# Mutational analysis of a nanobody designed against a Nonomuraea anti-sigma factor

The target is an anti-sigma regulatory factor (Ser/Thr protein kinase) from Nonomuraea. The site is mostly helical, with acidic residues beside a hydrophobic patch.

Target sequence: MKTLRFRLPDLPQVRQFVEEGARGAGMPEEAIADFVIAVNEVATNAVTHGTTDGQVRLWPDGDEIVVEVHDNGIWKPGPMPGSVGGMGLWVARMLALDLSLRVGDHGSTVVMRFQGKG

Starting nanobody (VHH) sequence: QVQLVETGGGLVQPGGSLRLSCTASGFTSSGHLRTWYRQAPGKQRELVAVISTNGLKSNYTDSVRGRFTISRDNTKNMVYLQMNSLKPEDTAVYYCNVYNTESWGQGTQVTVSS

Modelled complex:
């Protein structure tokens, strides 16, 4: 399991972190581009609409890769997808095998699953 | 620098079909999400469909789900929108795009006569 704490200016480092993690877990190169896009949208949302601090965790689970993006902000209901301004989470949902949101007293967490090997 | 060309629009009767085509050029990689939007008179441009870089995943706005199919051919750098069971409310100018770019083509007019 790999972990990175980040703020908005660190988003390029987040993209590199998850790209390297996906490659190390055996994700094919053609899938890595879409994976990085999905994680970037969720990570951007975490540091622009909640707290300024985010945390991304990445680990393999069988043939899948799990990505967890946490922010320390107060949970807020997001807009529903379908507009140009709301495309980020909608895109992540399309690209991931699964996307879920957990809300707690100390922030919120988005958990995504992607196909890893093959 | 991205150049987008949409073709295949036209006039059809309700229940008819059209296939739109999109060429994109002016970027260094074919590894991008591709999208279709449409804009009806007096309305804002709205997302219609998106397809993943490898073409294996897609999503649609609710009003077209089950009737429209997005596809791509990466060897030709082409994106398509197959539109079946067309309705008058599908009348619009249709635009293709590359995700996260602000470049737009001229679009292609689709008119569904009632």
């Amino acid at each position: 399991m790999k972990t990175l704490r980040f703020r908005l200016p660190d988003l390029p480092q987040v993209r590199q972190f998850v790209e390297e993690g996906a490659r190390g877990a055996g994700m094919p190169e053609e899938a890595i581009a879409d994976f990085v896009i999905a994680v970037n949208e969720v990570a951007t949302n975490a540091v622009t609409h909640g707290t300024t601090d985010g945390q991304v965790r990445l680990w393999p689970d069988g043939d899948e890769i799990v990505v967890e993006v946490h922010d320390n902000g107060i949970w807020k209901p997001g807009p529903m997808p379908g507009s140009v301004g709301g495309m980020g989470l909608w895109v992540a949902r399309m690209l991931a095998l699964d996307l879920s949101l957990r809300v707690g007293d100390h922030g919120s967490t988005v958990v995504m699953r992607f196909q890893g090997k093959g | 620098q991205v150049q987008l060309v949409e073709t295949g629009g036209g006039l059809v009767q309700p229940g008819g079909s059209l296939r739109l085509s999109c060429t994109a050029s002016g970027f260094t990689s074919s590894g991008h999400l591709r999208t279709w939007y449409r804009q009806a008179p007096g309305k804002q441009r709205e997302l219609v469909a998106v397809i993943s870089t490898n073409g294996l995943k897609s999503n649609y706005t609710d009003s077209v789900r089950g009737r429209f199919t997005i596809s791509r051919d990466n060897t030709k750098n082409m994106v398509y929108l197959q539109m079946n069971s067309l309705k008058p409310e599908d009348t619009a100018v249709y635009y293709c795009n590359v995700y996260n770019t602000e470049s737009w083509g001229q679009g292609t007019q689709v008119t569904v006569s009632s």

All structures are models, and each effect on binding comes from computation rather than measurement. Residues are numbered sequentially along each chain, not by an antibody scheme, and all mutations are in the binder.

Initially, binder Leu33, Tyr37, Leu47, Val50, Asn59 and Tyr99 cover the target's hydrophobic Ile37, Val84, Met87, Trp90, Val91, Met94 and Leu95. Binder Thr53, Lys57 and Tyr99 supply hydrogen bonds. This design serves as the first running best, against which a variant is judged.

## 1. Asn59Leu

Asn59, in CDR2, lies against target Trp90 and Met94. With leucine in its place, predicted affinity is higher, and the variant becomes the running best. Leu59 keeps both contacts and adds target Met80 and Val91, although binder Leu47 and Val50 lose contact with Trp90. A nonpolar side chain probably suits this hydrophobic patch better than an amide.

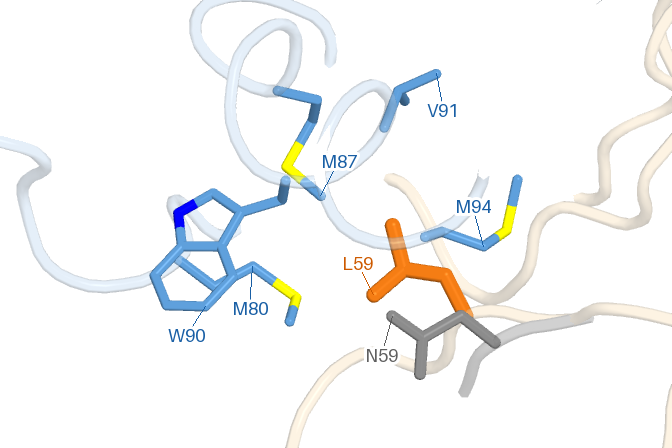
Asn59Leu, with the old side chain gray, the new one orange, and target Met80, Met87, Trp90, Val91 and Met94 blue. Only one of the repeated predictions is pictured each time, with dashes for its possible hydrogen bonds; the text counts only contacts that most of the models share.

## 2. Leu33Ala and Asn100Tyr

Leu33 in CDR1 contacts target Ile37 and Leu95, while Asn100 in CDR3 hydrogen-bonds to target Glu41. Changing them to alanine and tyrosine is predicted to impair binding, and neither mutation is kept. The binder shifts, leaving Ala33 without a stable contact and Tyr100 against target Arg15 and Ile37. Binder Arg34 gains a salt bridge to target Asp34, but binder Lys57 loses its hydrogen bond. The losses apparently outweigh the gains, though the two mutations cannot be separated.

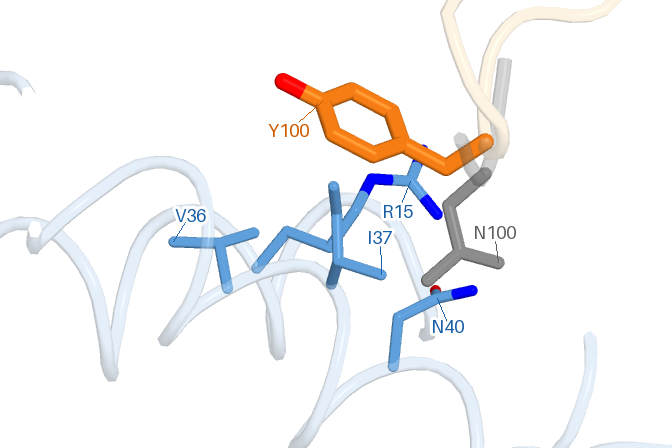
Asn100Tyr near target Arg15, Val36, Ile37 and Asn40, with the old binder superimposed on the new pose.

## 3. Leu33Ile and Tyr99Leu

Isoleucine replaces Leu33, beside target Ile37 and Leu95. Leucine replaces CDR3 Tyr99, which contacts target Ile37, Glu41 and Val91 and hydrogen-bonds to Glu41. The predicted effect is negative, so the running best stands. In a shifted pose, Ile33 has no consistent partner, and Leu99 retains only packing against Ile37 and Glu41. Removing the tyrosine hydroxyl may contribute, as may the altered shape at position 33.

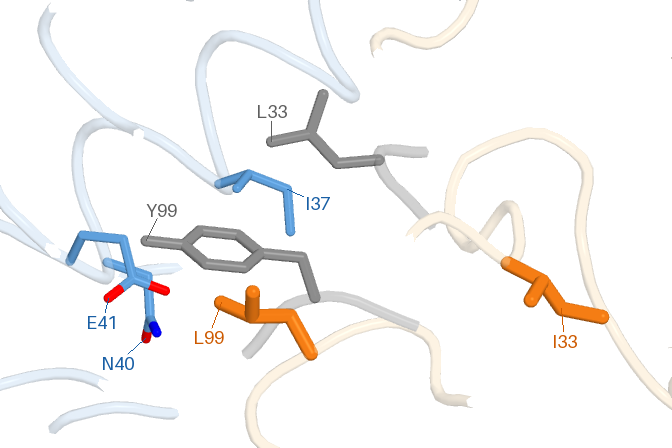
Tyr99Leu and Leu33Ile near target Ile37, Asn40 and Glu41, with the old binder superimposed on the new pose.

## 4. Lys57Leu

Lys57 in CDR2 rests on target Met94 and Leu95 and hydrogen-bonds to the Leu95 backbone. Leucine here is expected to reduce affinity and is not adopted. Only the Met94 contact survives. Lysine probably fits because it combines a long aliphatic stem with a hydrogen-bond donor at its tip.

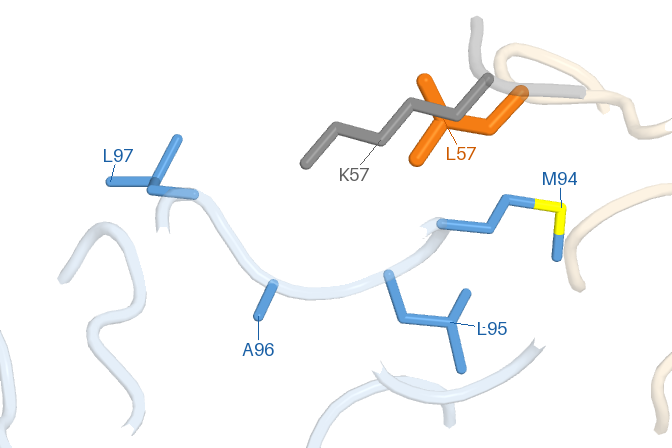
Lys57Leu beside target Met94, Leu95, Ala96 and Leu97.

## 5. Asn54Thr

Asn54 in CDR2 only grazes target Asp34. Its mutation to threonine is predicted to be advantageous and is carried forward. Thr54 lightly touches target Glu30 and Asp34, while binder Tyr99 loses contact with target Ile37. These contacts do not explain the gain; the branched side chain might help shape the loop.

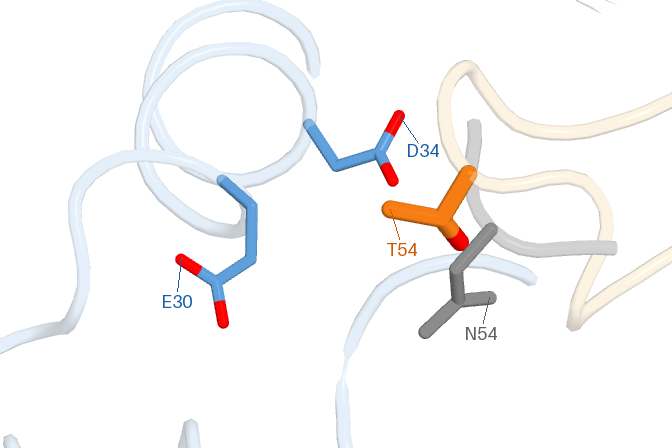
Asn54Thr beside target Glu30 and Asp34.

## 6. Lys57Leu and Asn100Ala

This variant replaces Lys57, hydrogen-bonded to the target Leu95 backbone, and Asn100, hydrogen-bonded to target Glu41. Predicted affinity is much lower, and the pair is discarded. The binder cannot be placed reliably, so its contacts are unknown. Losing two polar anchors together is a plausible cause, but Asn100Ala is not tested alone.

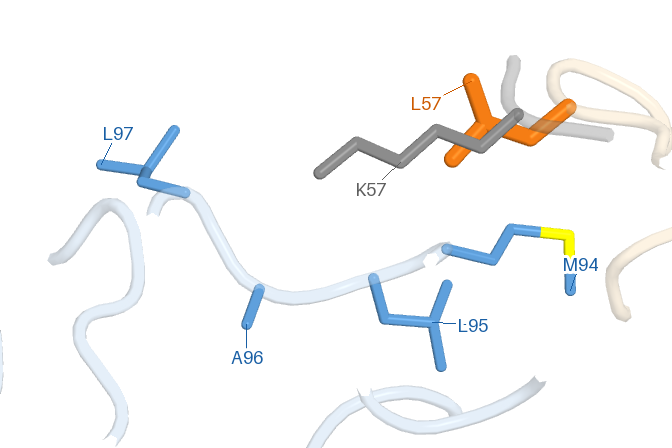
Lys57Leu with target Met94, Leu95, Ala96 and Leu97.

## 7. Leu59Asn

Leu59, which contacts target Met80, Trp90 and Met94, reverts to asparagine. The mutation is predicted to be damaging, so leucine stays. Asn59 loses Met80, while binder Leu47 and Val50 regain Trp90. This mirrors variant 1 and suggests that the patch still prefers leucine when Thr54 is present.

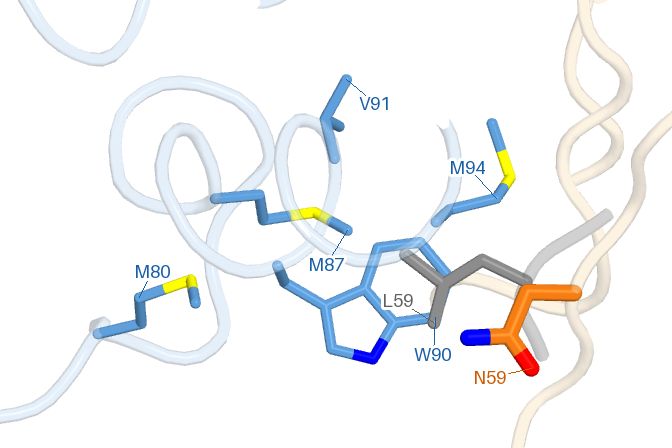
Leu59Asn among target Met80, Met87, Trp90, Val91 and Met94.

## 8. Thr54Ser and Leu59Asn

The same reversion at the hydrophobic patch is paired with serine in place of Thr54, which skims target Glu30 and Asp34. The predicted effect is strongly negative, and neither is retained. Asn59 again loses target Met80, and Ser54 brushes only Asp34. The drop exceeds that of variant 7, suggesting that the threonine methyl group matters despite its sparse contacts.

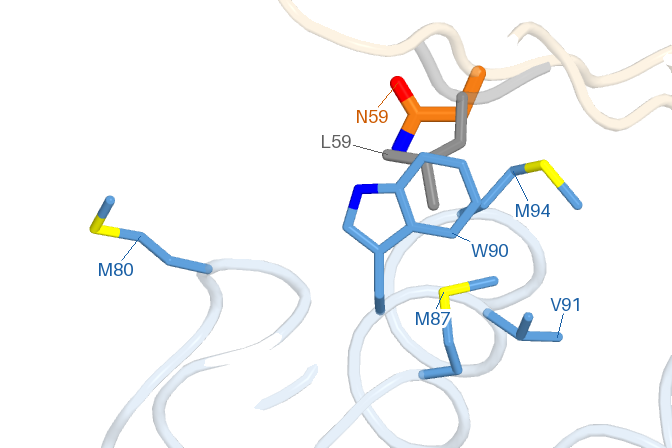
Leu59Asn in the double variant, with target Met80, Met87, Trp90, Val91 and Met94.

## 9. Leu33Ile

Leu33, against target Ile37 and Leu95, is now the only residue changed. Isoleucine is expected to reduce affinity greatly and is rejected. Ile33 touches the same two residues, and binder Trp104 gains target Val84, so the contacts offer no clear explanation. Branching closer to the backbone may fit this position poorly.

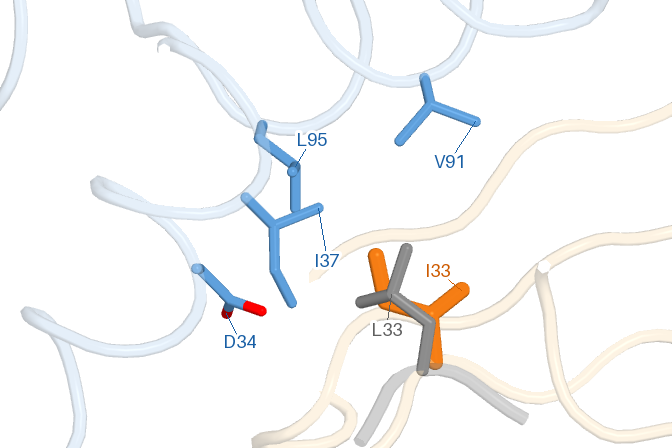
Leu33Ile near target Asp34, Ile37, Val91 and Leu95.

## 10. Asn100His

Histidine replaces Asn100, a hydrogen-bond partner of target Glu41. The mutation is predicted to be tolerated, with essentially no change, and the running best keeps asparagine. His100 preserves the hydrogen bond and also packs against Glu41, so one polar donor seems to substitute for another.

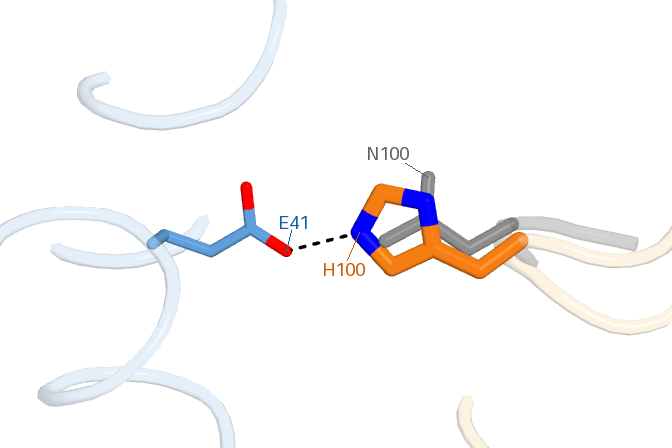
Asn100His beside target Glu41.

## 11. Ser52Phe

Ser52 in CDR2 makes glancing contact with target Asp34, Met94 and Leu95. Phenylalanine is predicted to impair binding severely, and serine stays. No dependable pose emerges. The ring may be too large for the space between the loop and the target helices.

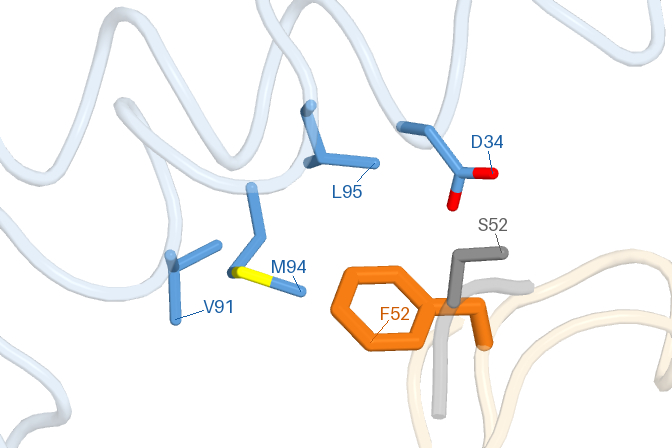
Ser52Phe near target Asp34, Val91, Met94 and Leu95.

## 12. Thr53Glu and Tyr99Ala

Thr53 in CDR2 contacts target Ala33 and Asp34, hydrogen-bonding to the latter through both backbone and side chain. Tyr99 hydrogen-bonds to target Glu41 and touches Val91. With glutamate and alanine at these positions, predicted affinity is far lower, and the variant is dropped. Its placement is uncertain. Repulsion between Glu53 and target Asp34, loss of the tyrosine contacts, or both could be responsible.

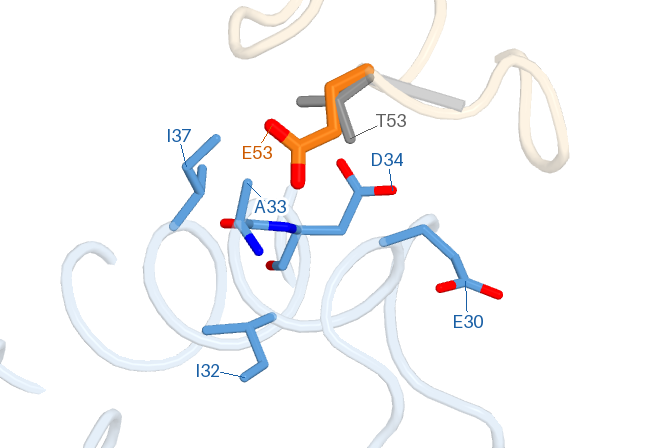
Thr53Glu near target Glu30, Ala33, Asp34 and Ile37, with the variant superimposed on the earlier pose.

## 13. Gly31Lys and Asn100Arg

Gly31 in CDR1, just touching target Ala33 and Ile37, becomes lysine, and Asn100, hydrogen-bonded to target Glu41, becomes arginine. The pair is expected to enhance affinity, and both mutations enter the running best. Arg100 forms a salt bridge with Glu41, whereas Lys31 remains peripheral. The salt bridge is a plausible cause, but either positive charge could complement this acidic surface, and neither is tested alone.

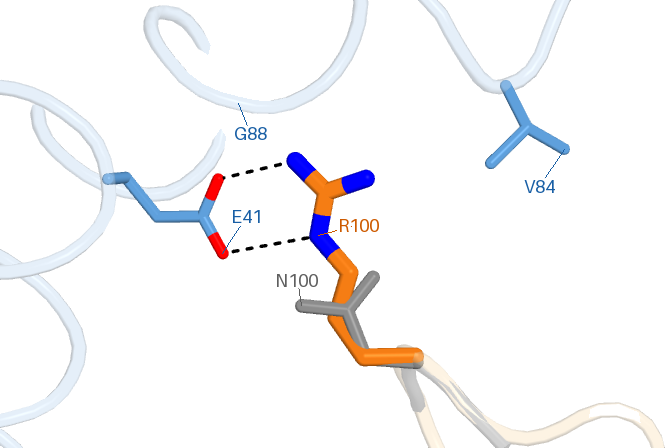
Asn100Arg with target Glu41, Val84 and Gly88.

## 14. Ser52Thr

Threonine adds a methyl group to Ser52, which lies at the edge of contact with target Asp34, Met94 and Leu95. This is predicted to be highly damaging and is not kept. Thr52 packs against Met94 and Leu95, while binder Lys57 loses both contacts and its hydrogen bond to the Leu95 backbone. Even this small addition appears to displace the lysine.

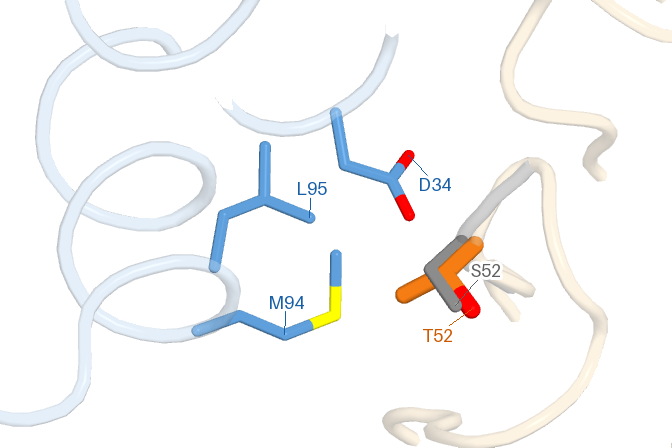
Ser52Thr beside target Asp34, Met94 and Leu95.

## 15. Leu59Phe and Tyr99Ser

In the running best, Leu59 touches target Trp90 and Met94, and Tyr99 engages target Glu41, Met87 and Val91. Substituting phenylalanine and serine has a large negative predicted effect, so both are set aside. Phe59 keeps the same partners, but Ser99 makes no lasting contact, and binder Lys57 loses Met94. The missing tyrosine probably matters, although the bulkier Phe59 may also contribute.

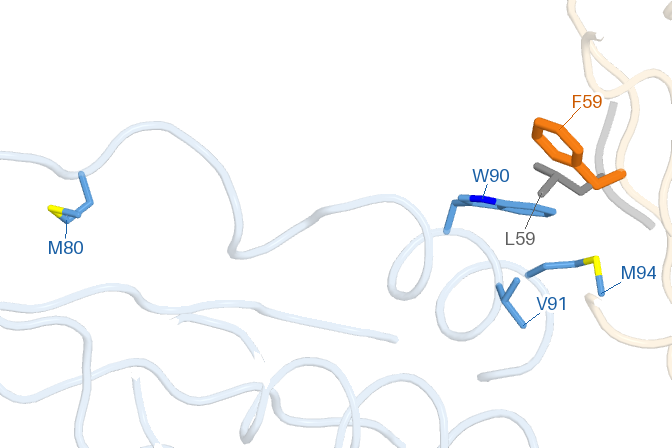
Leu59Phe among target Met80, Trp90, Val91 and Met94.

## 16. Lys31Ile and Leu59Ile

Isoleucine replaces both Lys31, which brushes target Ala33 and Ile37, and Leu59, which rests on target Trp90 and Met94. Predicted affinity is sharply lower, leaving the running best unchanged. Ile31 packs against Ala33, and Ile59 keeps both partners. Binder Thr53 loses its packing against target Asp34, while binder Thr54 and Tyr99 gain contacts. These changes do not readily explain the drop; lost charge at 31 or altered branching at 59 might.

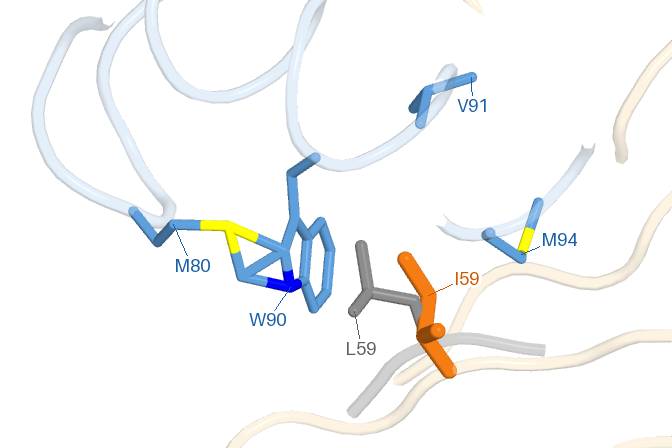
Leu59Ile among target Met80, Trp90, Val91 and Met94.

## 17. Ser52Leu

Ser52, in light contact with target Asp34, Met94 and Leu95, becomes leucine. The mutation is expected to reduce affinity substantially and is not retained. The model yields no trustworthy pose. Together with phenylalanine and threonine, this result suggests a tight size limit at position 52.

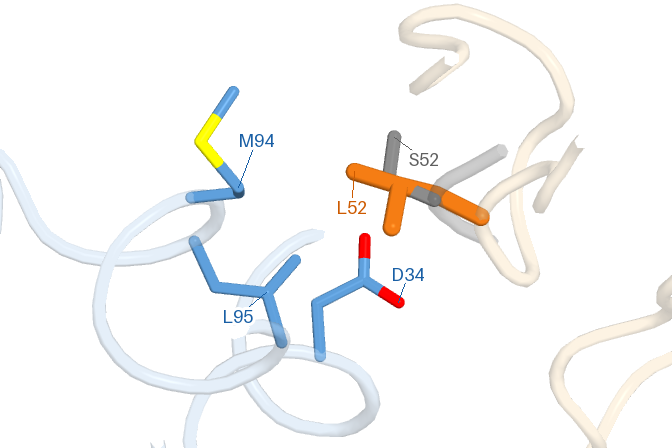
Ser52Leu beside target Asp34, Met94 and Leu95.

## Final design

The overall best is variant 13, which carries Gly31Lys, Asn54Thr, Asn59Leu and Asn100Arg. Its predicted affinity is much higher than that of the starting design, and its interface is modelled with confidence.

Final sequence: QVQLVETGGGLVQPGGSLRLSCTASGFTSSKHLRTWYRQAPGKQRELVAVISTTGLKSLYTDSVRGRFTISRDNTKNMVYLQMNSLKPEDTAVYYCNVYRTESWGQGTQVTVSS

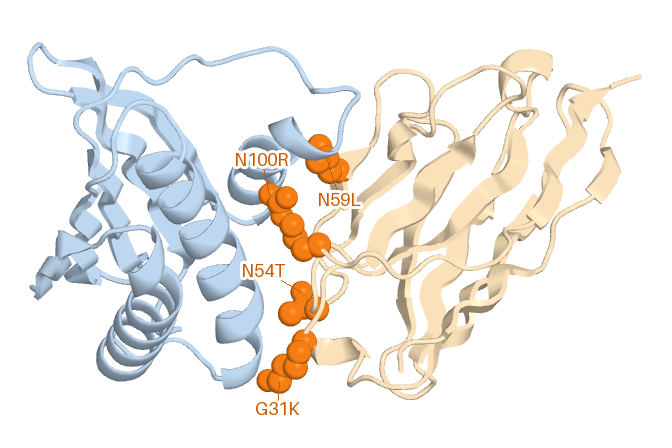
The final complex, with the target pale blue, the binder pale orange, and side chains that differ from the start as orange spheres.

## What this target wants from a binder

On the hydrophobic patch, the predictions favor binder Leu33 against target Ile37 and Leu95, and binder Leu59 against target Trp90 and Met94. Polar anchors complete the interface: binder Thr53 pairs with target Asp34, Lys57 with the target Leu95 backbone, and Tyr99 with target Glu41, its ring also covering Met87 and Val91. Binder position 100 appears to need a hydrogen-bond donor for Glu41, and does best as arginine accompanied by Lys31. In CDR2, the predictions prefer a small serine at 52 and threonine at 54.

They disfavor larger residues at 52, leucine at 57, asparagine at 59, and combinations that remove Tyr99. Even conservative mutations call for caution, since Leu33Ile and Ser52Thr each carry a large predicted penalty.